# Editing a minibinder against a MarR family regulator

The target is a MarR family transcriptional regulator from Paracoccaceae.

Target sequence: MPAAPRPSLLAQQGNLVSQPDESLTRLDTGHSHNSTFIRDGRVILDIGRYVPYFITVVHNKLARGSSAIYLERFGIGIVDWRVMASLVLEPGASASRICQLIELDKGAASRALTKLDELGYLEHEAAEHDTRRKTWTLNARGLALYDAVLDLALEREERLINGIDSEDLAVFIRVMKQMIGNLQDMG

Starting binder: MRSTSDFTPEEKEELIFLFNLMSKTRSAIFSTLEDEGYDPEDAKHEAQRIWKPIKDVFDRIFDKLFFD

Here is the predicted structure of the unmutated complex.
Amino acid sequence: MPAAPRPSLLAQQGNLVSQPDESLTRLDTGHSHNSTFIRDGRVILDIGRYVPYFITVVHNKLARGSSAIYLERFGIGIVDWRVMASLVLEPGASASRICQLIELDKGAASRALTKLDELGYLEHEAAEHDTRRKTWTLNARGLALYDAVLDLALEREERLINGIDSEDLAVFIRVMKQMIGNLQDMG
Amino acid sequence: MRSTSDFTPEEKEELIFLFNLMSKTRSAIFSTLEDEGYDPEDAKHEAQRIWKPIKDVFDRIFDKLFFD
């Protein structure tokens, strides 16, 4: 009788991404996770096991789709949206605080704040403890735009995570937070 | 002042249309001046000068929608 059915039958069908020949012996490099195989004496990166590849592909597909629809429907970019969201989360933030909150470079934050202010979505005042720094809030018009964009953003998230059970999603978020922490240590 | 939760779906679509129109109008002004070879700082100042009275019109329209 053949060996017990392999749990990987669904995994084999799920390997629609280009996969190396499964008969090849994987190189044991002493790492807990091996993202390579050997072909013709050369160590080759297995993109089907290389974690940064998946992060890049998901990000690129999501960012491309989101940027297009945010711009087409609302006339704002994804960076503008992230700045608005951070100001709802923490009203009265400075530009430097926004950069810290959402991992945004100072130039991008400054350009987004300038655009949003010129469109009439923001208010500002001097910071209480450092009058050289502006603090920012969304006005009623800016909050109305935020609410409209939020509806779309949540709809898109729901579609992105469709079919993922809550336990797997919780694990995914925990793992992503750990990887974010590891990247801070890598410098 | 009205909250957007008080808006009908049709009113929300009109609001979204106005947000989009305003932003694209501003972008068109800035890109037009860049295409005419303005120095970046001069283009910014001239675009802001042209934008201001247009923004004033949008401000009045938004005020009517929110303050009814």
């Amino acid at each position: 009788m053949p060996a017990a059915p392999r749990p990987s039958l669904l995994a084999q069908q799920g390997n629609l991404v280009s996969q190396p020949d499964e008969s090849l012996t994987r190189l044991d490099t002493g790492h807990s996770h091996n993202s390579t195989f050997i072909r013709d004496g050369r160590v080759i990166l297995d993109i089907g096991r290389y974690v940064p590849y998946f992060i890049t592909v998901v990000h690129n597909k999501l960012a491309r789709g989101s940027s297009a629809i945010y711009l087409e429907r609302f006339g704002i970019g994804i960076v503008d949206w992230r700045v608005m969201a951070s100001l709802v989360l923490e009203p009265g933030a400075s530009a430097s605080r926004i950069c810290q909150l959402i991992e945004l470079d100072k130039g991008a934050a400054s350009r987004a704040l300038t655009k949003l202010d010129e469109l009439g979505y923001l208010e500002h005042e001097a910071a209480e403890h450092d009058t050289r720094r502006k603090t920012w809030t969304l006005n009623a018009r800016g909050l109305a735009l935020y609410d409209a964009v939020l509806d779309l953003a949540l709809e898109r998230e729901e579609r992105l995570i469709n079919g993922i059970d809550s336990e797997d999603l919780a694990v995914f978020i925990r793992v992503m937070k750990q990887m974010i922490g590891n990247l801070q240590d890598m410098g | 002042m009205r909250s957007t939760s008080d808006f009908t779906p049709e009113e929300k679509e009109e609001l979204i249309f106005l947000f989009n129109l305003m932003s694209k109008t501003r972008s068109a002004i800035f890109s037009t001046l860049e295409d005419e070879g303005y120095d970046p700082e001069d283009a910014k100042h001239e675009a802001q000068r042209i934008w201001k009275p247009i923004k004033d019109v949008f401000d009045r329209i938004f005020d009517k929608l929110f303050f009814d």

All structures here are computed rather than measured, so read every effect on binding as a prediction.

## 1. T25I

What happens when binder T25, in helix 1, becomes isoleucine?

Result: The edit is predicted to boost binding, and this variant becomes the baseline, the design on which further edits build. Neither side chain steadily touches the target, so the effect may be indirect, perhaps through helix packing. Elsewhere, binder D63 gains a salt bridge to target R141, while binder E13 loses its bridge to target R73.

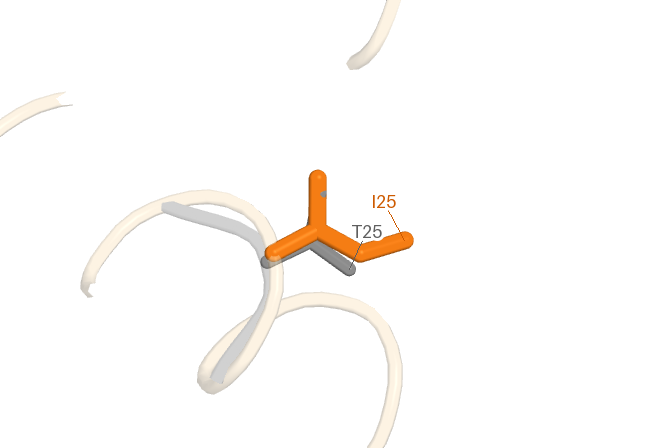
T25I, with no target residue near enough to draw; close-ups show old side chains in gray, new ones in orange and target residues in blue. Each close-up shows one of several predicted models, with close polar atoms joined by dashes; the text follows the consensus of the predictions, so the two can differ.

## 2. R26Y, S27N, H45K

How does the binder fare with R26Y and S27N in helix 1 and H45K in helix 2?

Result: Predicted affinity is higher, and all three edits join the baseline. Like the arginine, Y26 lies against target K115, E118 and L119, but it swaps the E118 salt bridge for a hydrogen bond. N27 hydrogen-bonds to target K115 and the G75 backbone, where serine made no steady contact. Position 45 stays off the interface. The longer reach of asparagine may help, though no edit is tested alone.

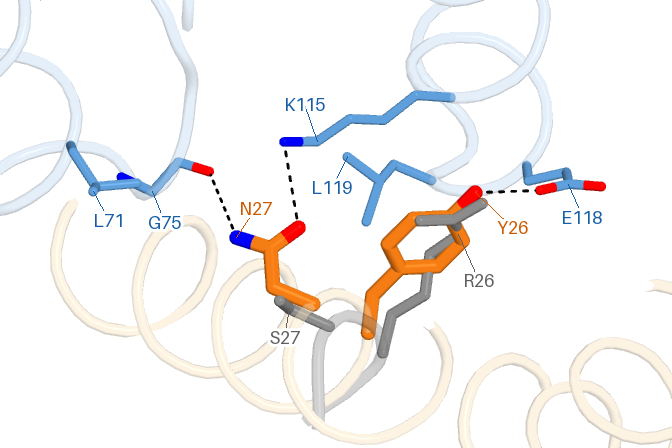
R26Y and S27N beside target L71, G75, K115, E118 and L119.

## 3. K24V, F66W

What follows from K24V in helix 1 together with F66W in helix 2?

Result: This variant is expected to be a weaker binder and is set aside. Valine cannot replace the hydrogen bonds from K24 to the backbone of target L71 and E72. The bulkier W66 loses the phenylalanine's contact with target A140, R141 and A144, and binder N27 loses its hydrogen bonds too. Either edit could be responsible.

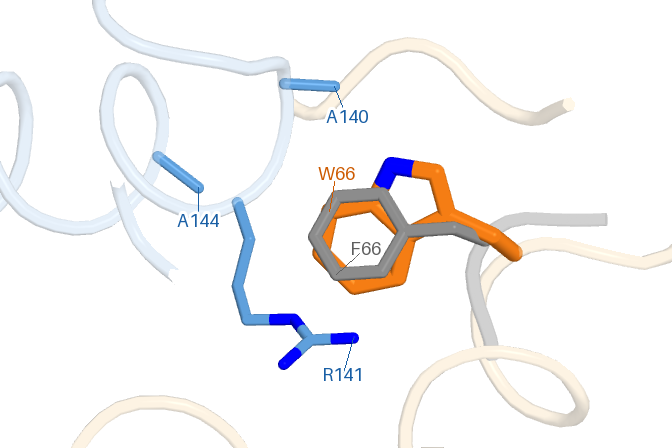
F66W near target A140, R141 and A144.

## 4. F19V

What if binder F19, in helix 1, becomes valine?

Result: Predicted affinity is far lower, so F19 stays. Its ring rests against target Y121, R141, A144 and L145, whereas the variant cannot be placed reliably on the target. Valine is also hydrophobic, but probably too short to span this patch.

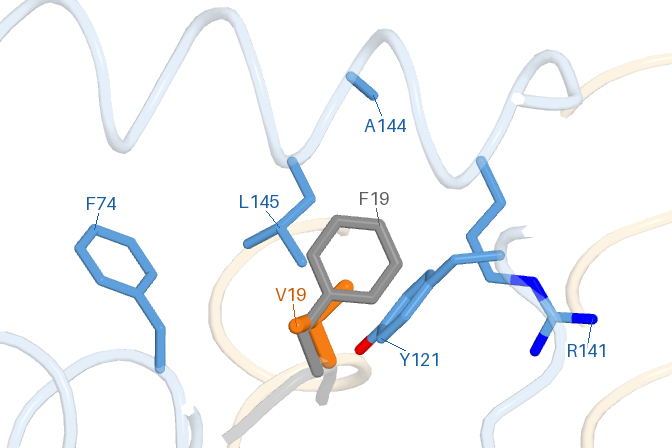
F19V with target F74, Y121, R141, A144 and L145.

## 5. M22K, W51F, F62L

What do M22K in helix 1 and W51F and F62L in helix 2 do together?

Result: The combination is predicted to diminish binding sharply and is dropped. In the baseline, M22 touches target L119 and Y121, W51 touches target L119 and hydrogen-bonds to the E118 backbone, and F62 leans on target R141. The variant has no dependable bound model, so its contacts cannot tell us which edit matters.

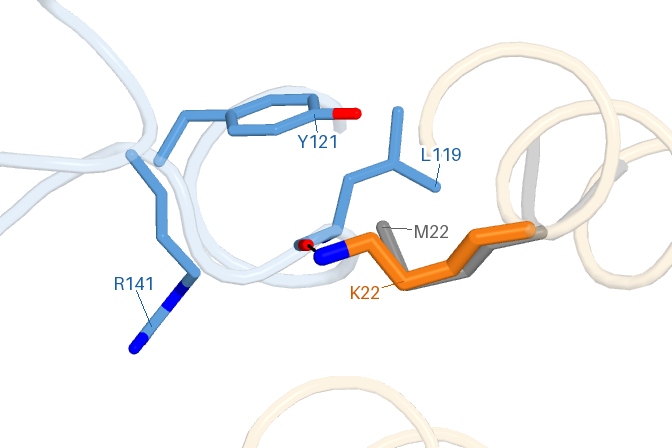
M22K near target L119, Y121 and R141.

## 6. S23G

How does replacing binder S23, in helix 1, with glycine affect binding?

Result: The variant is expected to be a stronger binder, and G23 enters the baseline. Serine sat against target G75 and L119, which glycine only grazes, and binder K24 now rests on target E72. Glycine usually destabilizes helices, but removing a side chain in a tight spot may let the surfaces settle together.

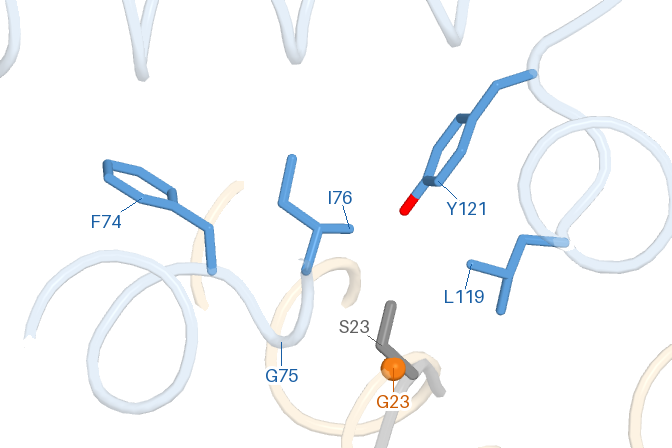
S23G beside target F74, G75, I76, L119 and Y121.

## 7. N20L, M22T, K55Q

Where do N20L and M22T in helix 1, with K55Q in helix 2, leave the design?

Result: Predicted affinity is much lower, and the baseline stands. L20 still touches target R73 and F74 but cannot make the asparagine's hydrogen bonds to the backbone of target E72 and G75. T22 keeps target L119 but loses Y121. Q55 removes a positive charge near target R141 and hydrogen-bonds to the target's E118 backbone. The helix 1 losses plausibly dominate, though the edits are not separated.

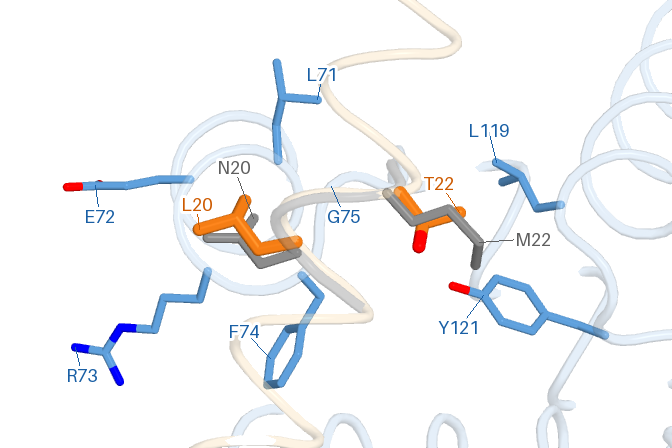
N20L and M22T with target E72, R73, F74, G75, L119 and Y121.

## 8. M22K

What does M22K, in binder helix 1, do alone?

Result: It is predicted to diminish binding greatly, so methionine is retained. Lysine touches target L119 and hydrogen-bonds to its backbone, but loses Y121, and binder F19 slips off target R141. A charge probably suits this hydrophobic spot poorly. This edit alone could account for the drop in variant 5.

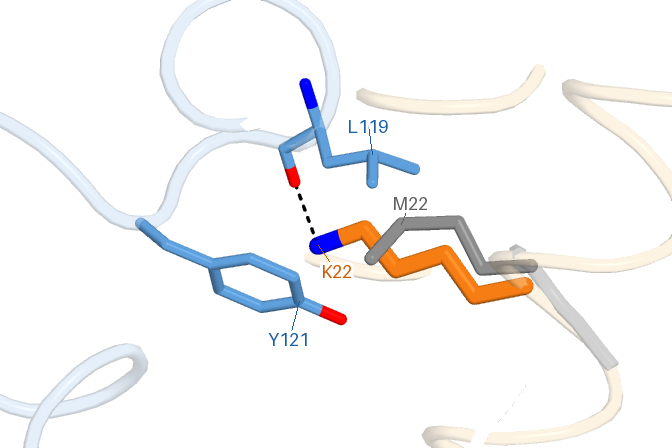
M22K beside target L119 and Y121.

## 9. F19L, N20V

What comes of the neighboring helix 1 edits F19L and N20V?

Result: We get a variant expected to be a much weaker binder, and neither edit is kept. L19 touches target Y121 and R141 and adds a backbone hydrogen bond to Y121, but misses A144 and L145. V20 retains only target F74, losing R73 and the hydrogen bonds to E72 and G75. Incomplete packing and lost polar bonds may both contribute.

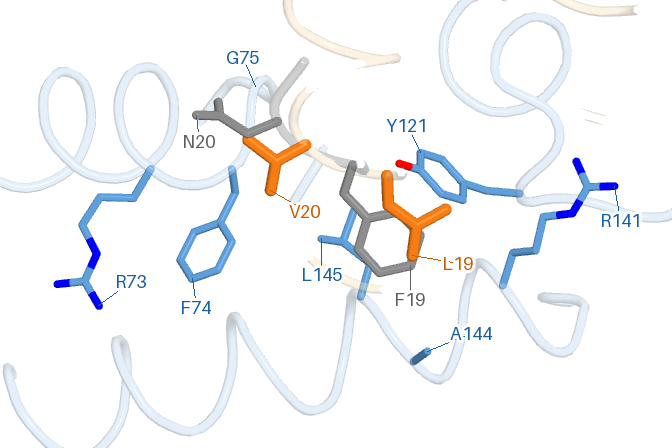
F19L and N20V with target R73, F74, G75, Y121, R141, A144 and L145.

## 10. F19D, M22F, Q48H

How do F19D and M22F in helix 1 combine with Q48H in helix 2?

Result: Predicted affinity is far lower, leaving the baseline unchanged. No reliable bound arrangement emerges. Aspartate puts a charge where F19 covered a largely hydrophobic patch, phenylalanine is more rigid than M22, and histidine may not preserve the hydrogen bond from Q48 to target E118. Their separate effects are unknown.

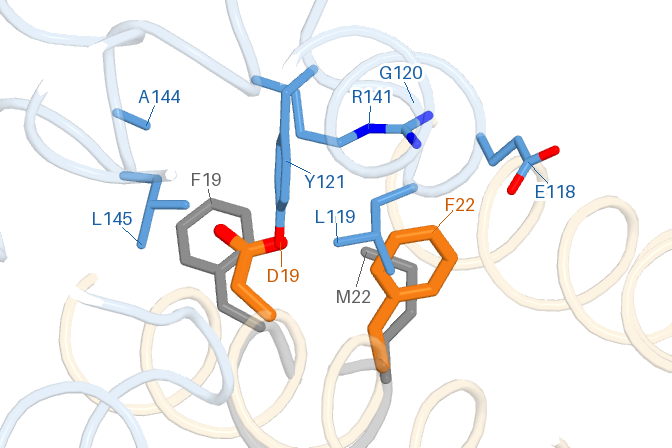
F19D and M22F, laid onto the earlier design's pose, near target L119, Y121, R141, A144 and L145.

## 11. D6E

What happens when binder D6, in the N-terminal loop, becomes glutamate?

Result: Predicted affinity is essentially unchanged, and D6 stays. The charge is conserved, and neither residue steadily contacts the target. Binder K24 no longer rests on target E72, suggesting that this contact counts for little.

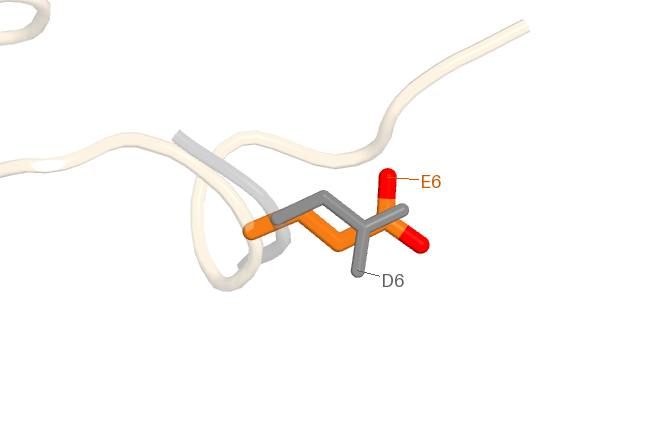
D6E, with no target residue close enough to show.

## 12. M22K, W51F

What about pairing M22K in helix 1 with W51F in helix 2?

Result: The pair is predicted to diminish binding severely and is discarded. K22 touches target L119 and Y121 and hydrogen-bonds to the L119 backbone. F51 lies against target E118 and L119 but lacks the tryptophan's hydrogen bond. Since lysine reaches Y121 this time, its charge seems a likelier problem than its reach.

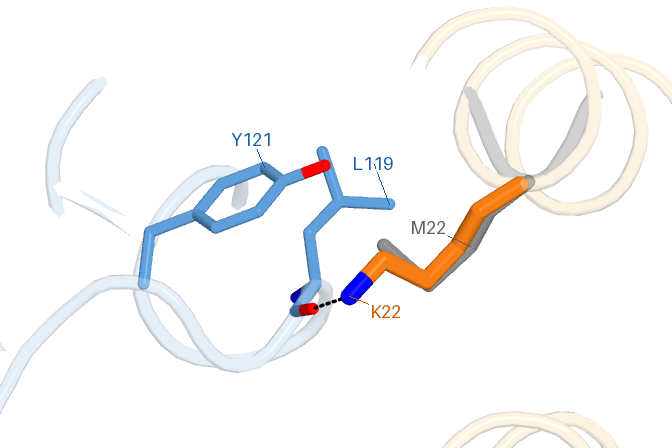
M22K next to target L119 and Y121.

## 13. F19I, M22Y

How does the binder respond to F19I and M22Y, both in helix 1?

Result: The variant is expected to be a far weaker binder and is not carried forward. Modeling finds no trustworthy placement. Isoleucine may underfill the site of F19, and tyrosine may crowd target L119 and Y121, where M22 fits. Moving the aromatic ring one helical turn along apparently does not compensate.

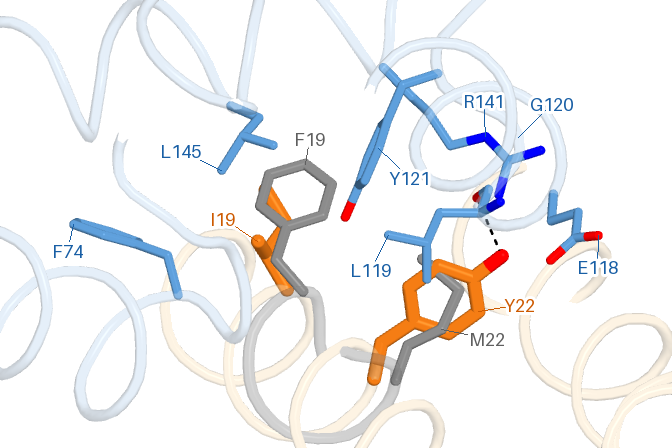
F19I and M22Y near target F74, L119, Y121, R141 and L145.

## 14. W51F

What does W51F, in binder helix 2, do by itself?

Result: Predicted affinity is lower, so tryptophan remains. Phenylalanine still touches target L119, but has no ring NH to donate to the backbone of target E118. Binder Y26 also loses its hydrogen bond to E118. Tryptophan's value probably lies in combining a hydrophobic surface with a donor.

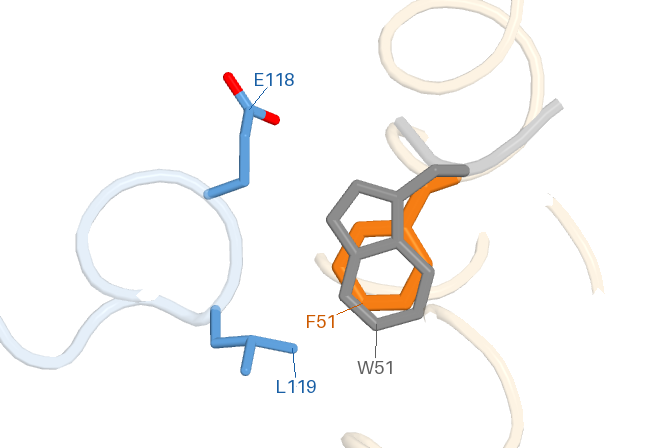
W51F beside target E118 and L119.

## 15. M22G

What if binder M22, in helix 1, becomes glycine?

Result: This edit is predicted to diminish binding and is not adopted. Glycine loses target Y121 and scarcely brushes L119. The penalty is smaller than with lysine, suggesting that a gap here costs less than a misplaced charge.

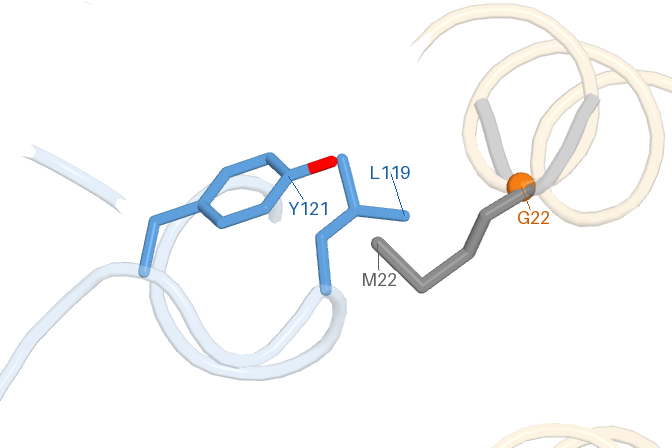
M22G near target L119 and Y121.

## 16. T4S, D35E

What follows from T4S in the N-terminal loop and D35E in helix 1?

Result: Predicted affinity is higher, and both edits are kept. S4 preserves the threonine's contact with target A144, and now also touches and hydrogen-bonds to target D147. Position 35 has no steady target contact before or after, while binder Q48 gains packing against target E118. The new hydrogen bond may help, but neither edit is isolated.

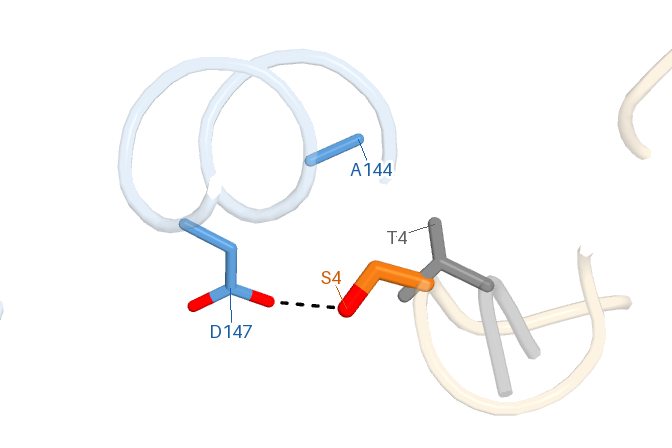
T4S beside target A144 and D147.

## The final design

Variant 16 is the best overall and is expected to be a far stronger binder than the starting design. It carries T4S, S23G, T25I, R26Y, S27N, D35E and H45K.

Final sequence: MRSSSDFTPEEKEELIFLFNLMGKIYNAIFSTLEEEGYDPEDAKKEAQRIWKPIKDVFDRIFDKLFFD

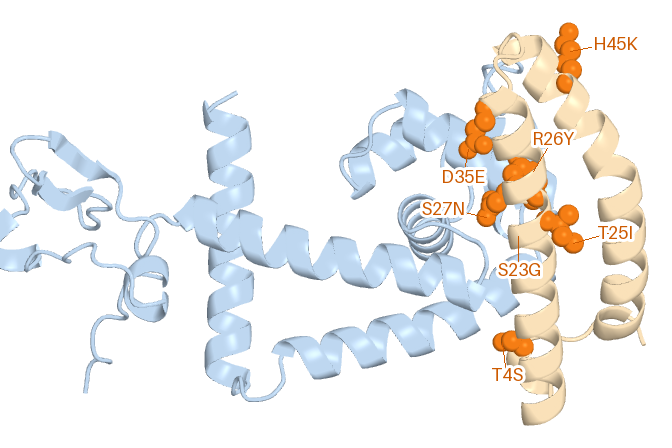
The final complex, with the target in pale blue, the binder in pale orange and side chains that differ from the start as orange spheres.

## What this target wants

The predictions favor a hydrophobic center on binder helix 1: phenylalanine at 19 against target Y121, R141, A144 and L145, and methionine at 22 against target L119 and Y121. Next to these, they prefer glycine to serine at 23. On helix 2, they favor tryptophan at 51, touching target L119 and hydrogen-bonding to the E118 backbone.

With less certainty, since these positions changed only in combinations, they favor hydrogen-bonding side chains around that center. Binder N20, K24 and N27 bond to the target backbone at E72 or G75, binder Y26 and Q48 to target E118, and binder S4 to target D147. Target R141 is met by the charges of binder D59 and D63, which were never edited, and the rings of binder F62 and F66.

The predictions argue against shrinking F19, placing a positive charge or a gap at 22, and removing the donor at 51. More tentatively, they discourage nonpolar replacements at 20 and 24 and a larger ring at 66.